User: The target is an S-protein homolog from Maleae, or possibly one domain of it: MAASSSSLIRNSAFLLVLTFLVTVTSTARYVGALHIDVKLTNDLGAGLNLTVHCKSIEDLGVHVVPYNGFYNFTMDLSFFEVPPHYCQFKWKNVTYPWFLIYDQSRDWNLCRNYCPWSIKQQRLCMRTSNSGATKEHCYTWGS

The starting design is a 93-residue minibinder: MVDLDAMSDEELKEFLQEWADEKVDDLRKFVEQAKGDRELNKMALAYAEKVKGEIGVAGQYVAPRDPEFGERLVRRSNRAIDELVEEIRRDMQ

Here is the predicted structure of the unmutated complex.
């Protein structure tokens, strides 16, 4: 006989634990062949190269992206949640603060496995197409 | 989706131990990447708190099957995380 609660009787605590673990592990169930794609498009304007430097558990290196070009990286979904990824952007002589470009808790339900970002001079935006509407999630620099 | 309720007790404990070890190892690697950068060190502190919370939830989940394992999982992982947090704070000053 279980010493704790029966199966579903501790609904608030059990649902919170199960919801959290399901969120963490639901994407980890996509074995091997599934990727999360992050695309960073330079929408700064003609003549402006965008320097992108992304890090997570590894350093993804420095990349120079011409206007209308892009840099992308992939993260393999595994049994475990992917680590957060941060990017730093630079153009002209301005370097902007590190930005949380991917966080699975924030982003999985927004962009799923394809997360397109538009990098603009005043802000960066991710476009999503959830059922019902296309939506843009924008952030200002330096918050 | 993983059906954790379908696992035997030994399967669940092995899964949670491996999962917790992976989370702490990812944090350790992130801390290494953040060395010398105050902004990234602040983000590493936030990531450490997230990992601590996730492991705490896992400990609560396994407790009905093996409360001593749940307590050990949380205690061992939190000790490792606390050491990494000390590294972060030393790197910030």
């Amino acid at each position: 006989m279980a010493a704790s609660s029966s199966s579903l009787i501790r609904n608030s605590a059990f649902l919170l634990v199960l919801t959290f673990l399901v969120t963490v592990t639901s994407t980890a169930r996509y074995v091997g062949a599934l990727h999360i794609d992050v695309k960073l498009t330079n929408d700064l304007g003609a003549g402006l190269n965008l320097t992108v430097h992304c890090k997570s558990i590894e350093d993804l290196g420095v990349h120079v992206v011409p206007y209308n070009g892009f840099y992308n990286f992939t993260m393999d979904l595994s049994f475990f949640e992917v680590p957060p990824h941060y990017c730093q952007f630079k153009w002209k002589n301005v370097t902007y603060p590190w930005f949380l470009i991917y966080d699975q808790s924030r982003d999985w339900n927004l962009c799923r496995n394809y997360c397109p970002w538009s990098i603009k001079q005043q802000r960066l935006c991710m476009r999503t197409s959830n059922s019902g509407a296309t939506k843009e999630h924008c952030y200002t620099w330096g918050s | 989706m993983v059906d954790l309720d379908a696992m035997s007790d030994e399967e669940l404990k092995e899964f949670l131990q491996e999962w917790a070890d992976e989370k702490v190892d990812d944090l350790r690697k992130f801390v290494e990447q953040a060395k010398g950068d105050r902004e990234l060190n602040k983000m590493a502190l936030a990531y450490a708190e997230k990992v601590k919370g996730e492991i705490g939830v896992a400990g609560q989940y396994v407790a009905p099957r093996d409360p001593e394992f749940g307590e050990r999982l949380v205690r061992r992982s939190n000790r490792a995380i606390d050491e990494l947090v000390e590294e972060i704070r030393r790197d910030m000053q």

Where do they meet?

Advisor: Binder helices 1 and 2 lie across target loops bearing S56 to D59, F79 to P84 and W98, along with the strand residues K55 and Y86. All structures and effects here come from a prediction model, with no binding measured. Each mutant is made from the template, the best design so far, and takes its place only by outperforming it.

User: Binder E22, in helix 1, rests against target F80. What does E22L do?

Advisor: Predicted binding is unchanged. Leucine might seem a natural partner for an aromatic ring, but L22 finds no steady contact, which suggests the original one contributes little.

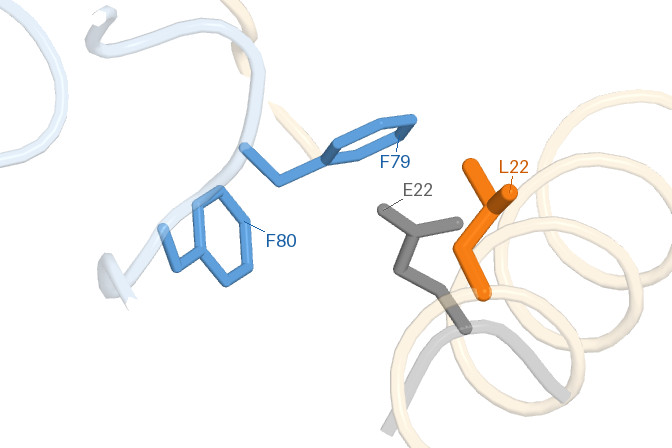
E22L near target F79 and F80, with the old side chain gray, the new one orange and target residues blue. Dashes in these pictures mark polar contacts in a single prediction; some don't hold up in repeat predictions, and the text doesn't count them.

User: In helix 2, M43 lies against target Y86 and W98. How does M43F compare?

Advisor: It performs about as well in silico. F43 touches the same rings and the pose shifts, so the extra bulk is apparently accommodated without benefit.

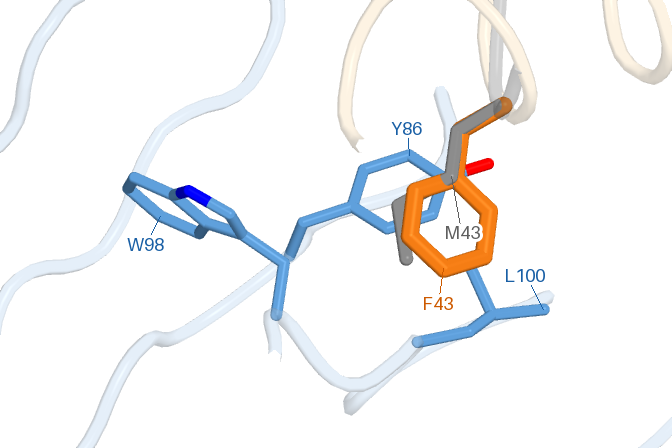
M43F with target Y86, W98 and L100, the old binder overlaid on the new pose.

User: Nearby, L40 also touches target W98. What about L40E?

Advisor: This mutant is far less likely to bind, by the model, which cannot place it reliably. A carboxylate is probably a poor substitute for a nonpolar side chain covering a tryptophan ring.

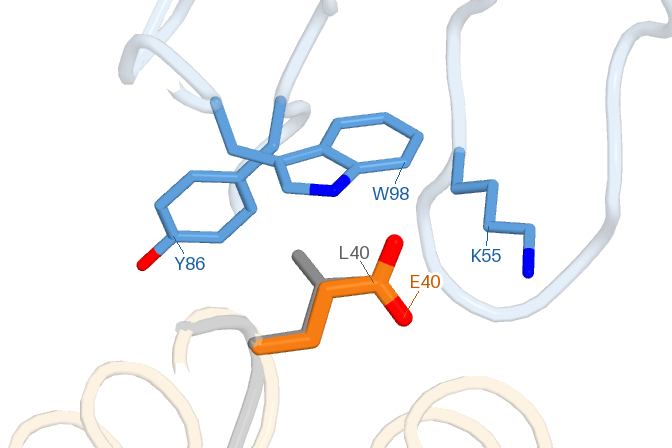
L40E on the template's pose, with target K55, Y86 and W98.

User: Take F30L/Y47K/E54D. Binder F30 contacts target S56 and Y86, Y47 contacts P84, and E54 sits near the like charge of E81.

Advisor: Predicted binding is sharply reduced, and no dependable pose emerges. Removing two aromatic rings may strip away too much packing, but the three replacements cannot be judged separately.

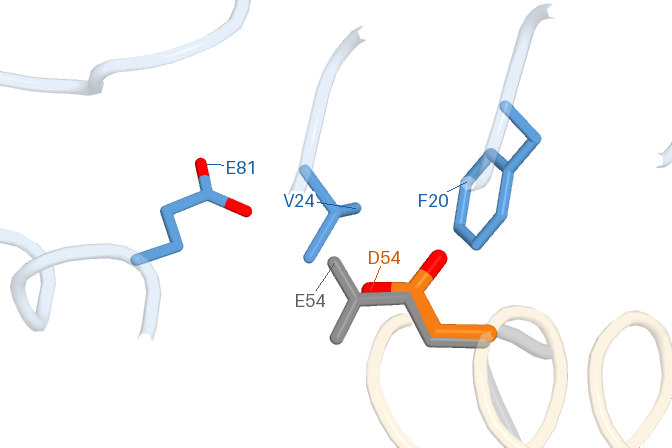
E54D on the template's pose, with target F20, V24 and E81.

User: And D26L/Q33E/Q60L? D26 lies against target I57 and P83. Q33 makes a backbone hydrogen bond with target K55 and touches I57, E58 and D59, while Q60 has no stable partner.

Advisor: The combination underperforms badly in silico, leaving the binder's position uncertain. Q33E would put a negative charge beside target E58 and D59, a plausible cause, though the other replacements may contribute.

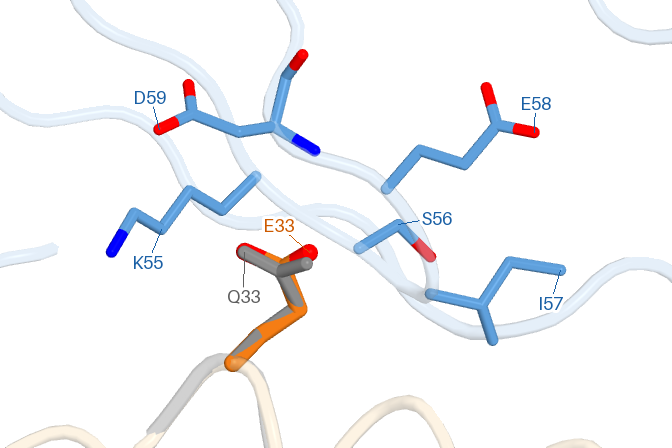
Q33E on the template's pose, with target K55, S56, I57, E58 and D59.

User: What happens with F30W alone, where the phenylalanine meets target S56 and Y86?

Advisor: It is predicted to weaken binding greatly, and the model settles on no convincing complex. The larger indole probably does not fit that space.

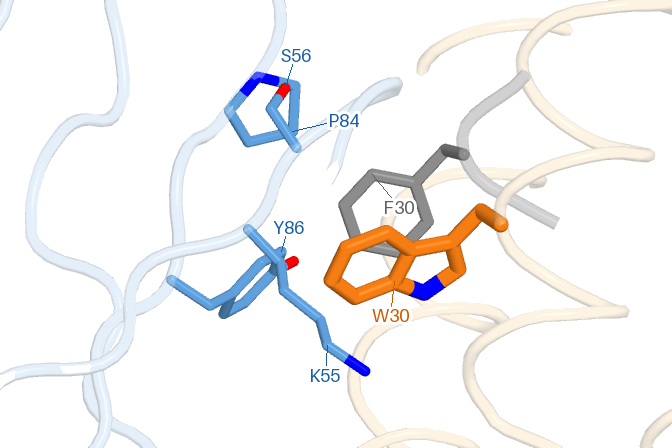
F30W with target K55, S56, P84 and Y86.

User: E54V removes the binder's negative charge near target E81. What follows?

Advisor: Predicted binding is reduced. V54 only grazes E81, and binder K23 gains a hydrogen bond to that residue's backbone. These contacts don't explain the loss, but removing an apparent repulsion is evidently no guarantee of a gain.

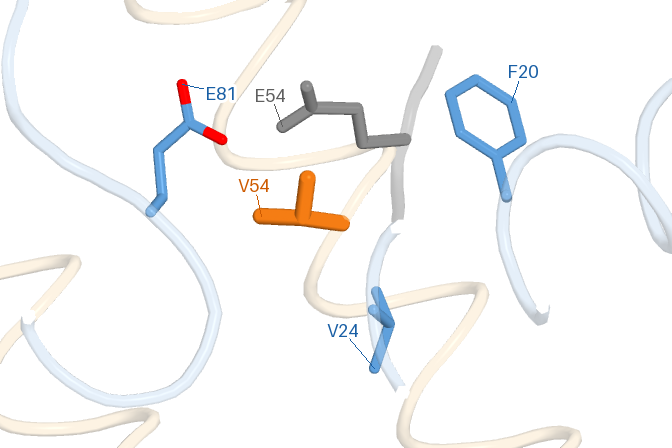
E54V with target F20, V24 and E81.

User: How about W19F/E22R/D26N, all in helix 1? W19 and E22 touch target F80, and D26 touches I57 and P83.

Advisor: This mutant outperforms the template in silico and becomes the new one. F19 now meets target F20, R22 meets F79, and N26 keeps I57 while hydrogen bonding to E81. Binder F15 picks up target V24 and F80, and V2 moves from F79 to A28. Binder M43 loses target W98, and K50 loses its salt bridge to E81. Shedding two acidic side chains near E81 may help, although no single replacement can take the credit.

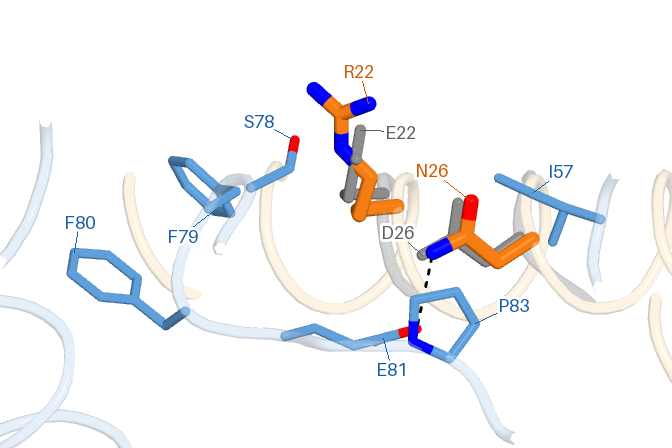
D26N and E22R with target I57, S78, F79, F80, E81 and P83.

User: So N26 touches target I57 and hydrogen bonds to E81. What does N26Q change?

Advisor: By the model, it is less likely to bind. Q26 hardly reaches I57, E81 or P83. Binder K23 loses its salt bridge to target E81 and V2 loses A28, although the earlier M43 and K50 contacts return. The extra methylene probably carries the amide out of position.

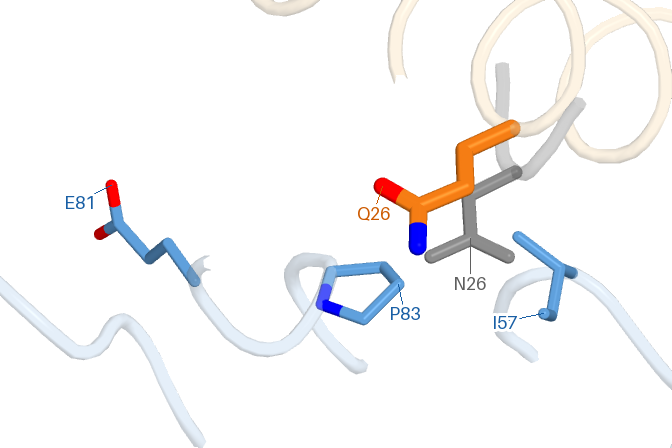
N26Q with target I57, E81 and P83.

User: Consider F15L/Q33E/L40K. In this template F15 contacts target V24, F79 and F80, Q33 lies along K55 and I57 to D59, and L40 contacts Y86 and W98.

Advisor: A large drop in binding is predicted, with no trustworthy pose. Position 40 again receives a charge and Q33E appears again, so both are suspects, as is the lost ring at 15. None is isolated here.

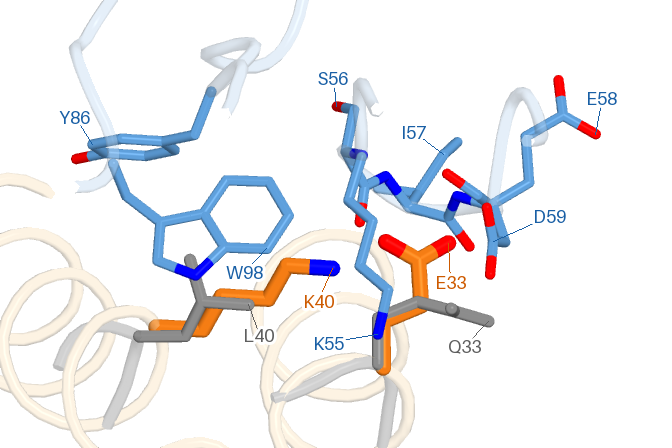
Q33E and L40K on the template's pose, with target K55 to D59, Y86 and W98.

User: What of M1D/F15W/K23Y? M1 touches target R29, F15 touches V24, F79 and F80, and K23 forms a salt bridge with E81.

Advisor: It underperforms in silico. D1 has no lasting contact, W15 keeps F79 and F80 but not V24, and Y23 merely brushes E81. Binder V2, M43 and K50 regain their starting contacts with target F79, W98 and E81, respectively. Losing the K23 salt bridge could matter, but so could either other change.

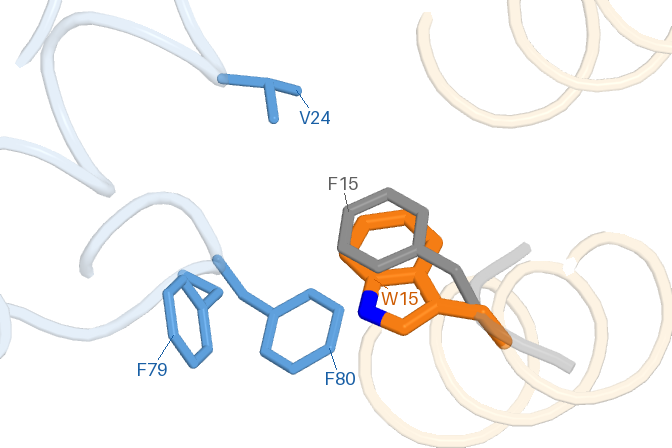
F15W with target V24, F79 and F80.

User: Binder F19 sits against target F20. How does F19R fare?

Advisor: Predicted binding stays about level. The pose shifts, and R19 hydrogen bonds to the backbone of target F79 and F80 and forms a salt bridge with E81. Meanwhile binder V2, L4 and F15 lose target A28, F20 and V24, respectively. The polar gains seem to be offset by lost nonpolar packing.

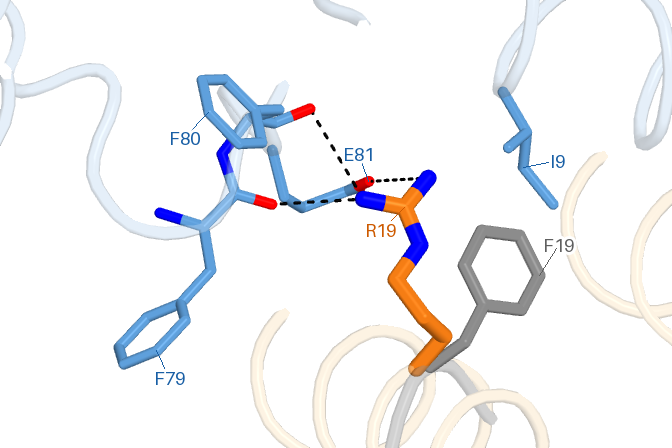
F19R with target I9, F79, F80 and E81, the old binder overlaid on the new pose.

User: Q33 has its backbone hydrogen bond with target K55 and touches I57, E58 and D59. What is the effect of Q33R?

Advisor: Binding is predicted to weaken severely, and the binder has no reliable placement. Opposite charge to E58 and D59 is not enough. Since both mutants containing Q33E also fare poorly, the site probably depends on glutamine's size and neutral amide.

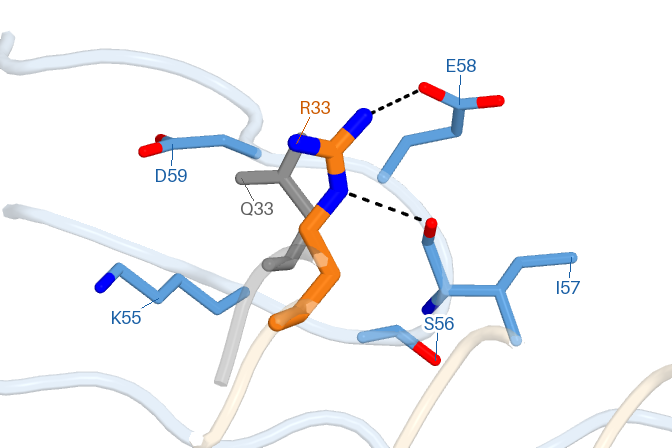
Q33R with target K55, S56, I57, E58 and D59.

User: Back at F19, against target F20, what does F19L give?

Advisor: Predicted binding is improved, and this mutant becomes the template. L19 touches both F20 and F79. Binder R22 gains a hydrogen bond to target S78 and V2 reaches F80, while L4 loses F20. A compact nonpolar side chain may fit among the target's rings more easily than phenylalanine, without the packing losses seen with arginine.

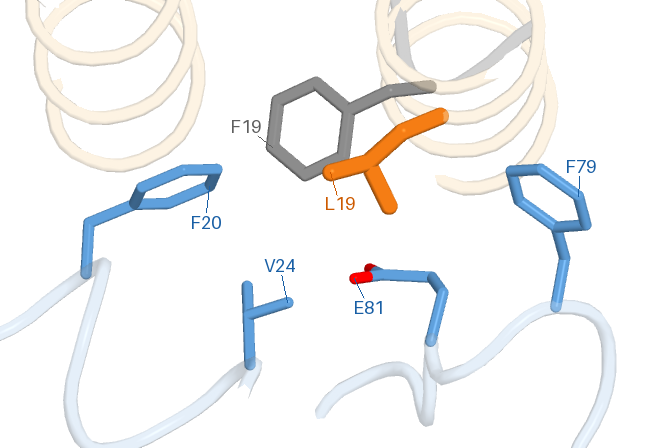
F19L with target F20, V24, F79 and E81.

User: A58, in binder helix 2, only skims target F20. And A58I?

Advisor: The model sees no real difference in binding. I58 still only skims F20, and binder V57 loses its contact with that ring. The position seems too peripheral for added bulk to pay off.

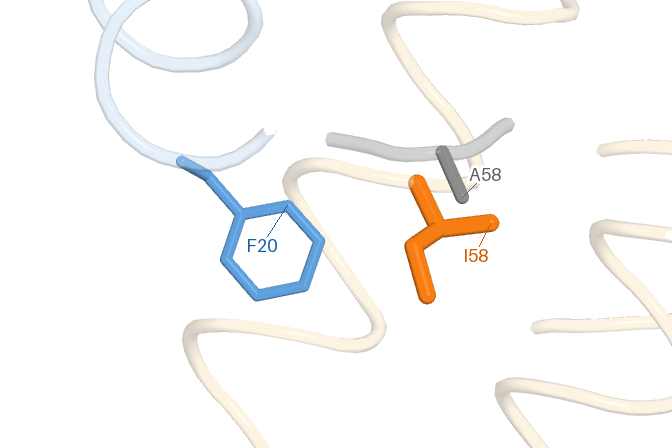
A58I with target F20.

User: Binder E18 touches target F79 in this template. What comes of E18K?

Advisor: It matches the template in silico without displacing it. K18 has no consistent partner, while binder R22 gains contact with target E81 and a hydrogen bond to the S78 backbone. The charge at 18 appears to matter little.

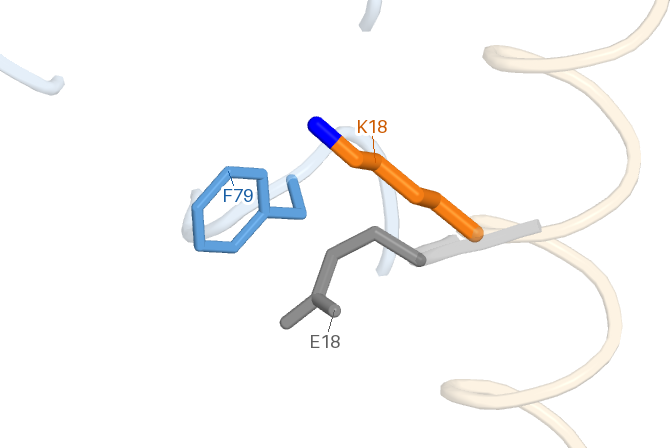
E18K with target F79.

User: What about F30I, where the template's ring still meets target S56 and Y86?

Advisor: It is predicted to strengthen binding and is carried forward. I30 fits against target I57, P84 and Y86. Binder M43 gains target F99 and L100, and Y47 hydrogen bonds to E81, while V2 loses F80 and Q33 loses I57. A smaller, branched side chain may let both helices seat better, consistent with the poor result for tryptophan. Leucine appears here only alongside other replacements, so its own effect is unknown.

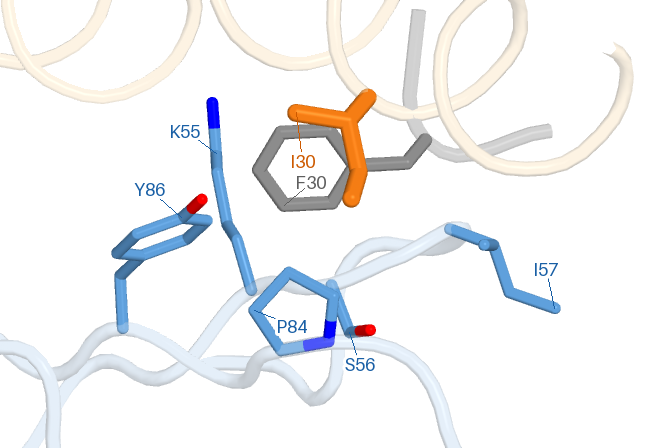
F30I with target K55, S56, I57, P84 and Y86.

User: Binder E39 touches target P97 and W98 and hydrogen bonds to the W98 backbone. How does E39D do?

Advisor: Predicted binding is essentially unchanged, so E39 stays. The shorter D39 scarcely reaches either residue, but binder D37 gains packing against W98, which may compensate.

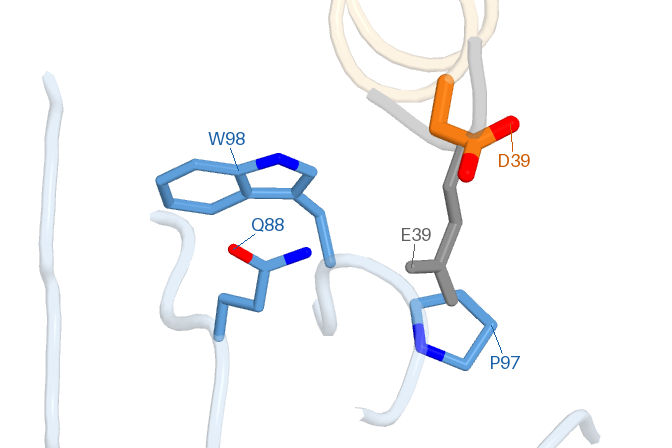
E39D with target Q88, P97 and W98.

User: Which design is best overall?

Advisor: The one carrying W19L/E22R/D26N/F30I relative to the start, which it far outperforms in silico, with a confidently predicted interface: MVDLDAMSDEELKEFLQELADRKVDNLRKIVEQAKGDRELNKMALAYAEKVKGEIGVAGQYVAPRDPEFGERLVRRSNRAIDELVEEIRRDMQ

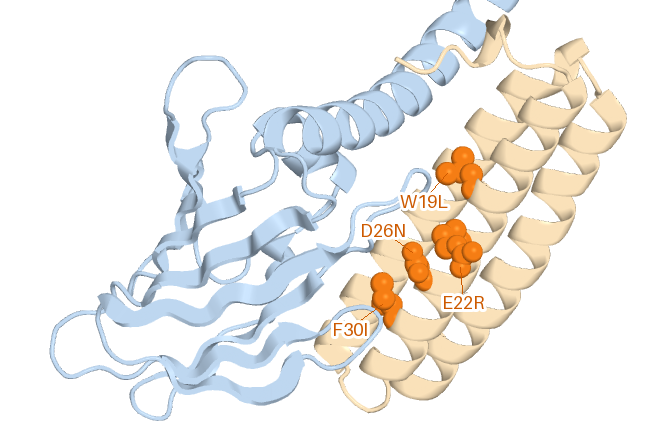
The final complex, with the target pale blue, the binder pale orange and side chains that differ from the start as orange spheres.

User: What does this target want from a binder?

Advisor: The predictions favor well-fitted nonpolar side chains on its exposed rings. Binder I30 meets target I57, P84 and Y86, while L40 and M43 cover Y86 and W98. Position 19 does best with leucine, which in the final model joins F15, E18 and R22 around target F80.

Among polar residues, the predictions favor glutamine at binder position 33, for the backbone hydrogen bond with target K55, and asparagine over glutamine at 26, beside target I57 and P83. In the final model, binder K23 and Y47 engage target E81, K50 pairs with D103, and D37 and E39 hydrogen bond to W98, though none of these bonds is shown to be essential.

The model argues against tryptophan at binder position 30, valine at 54 and charge at 33 or 40, most directly Q33R and L40E. The single replacements at 18, 22, 39, 43 and 58 make little predicted difference.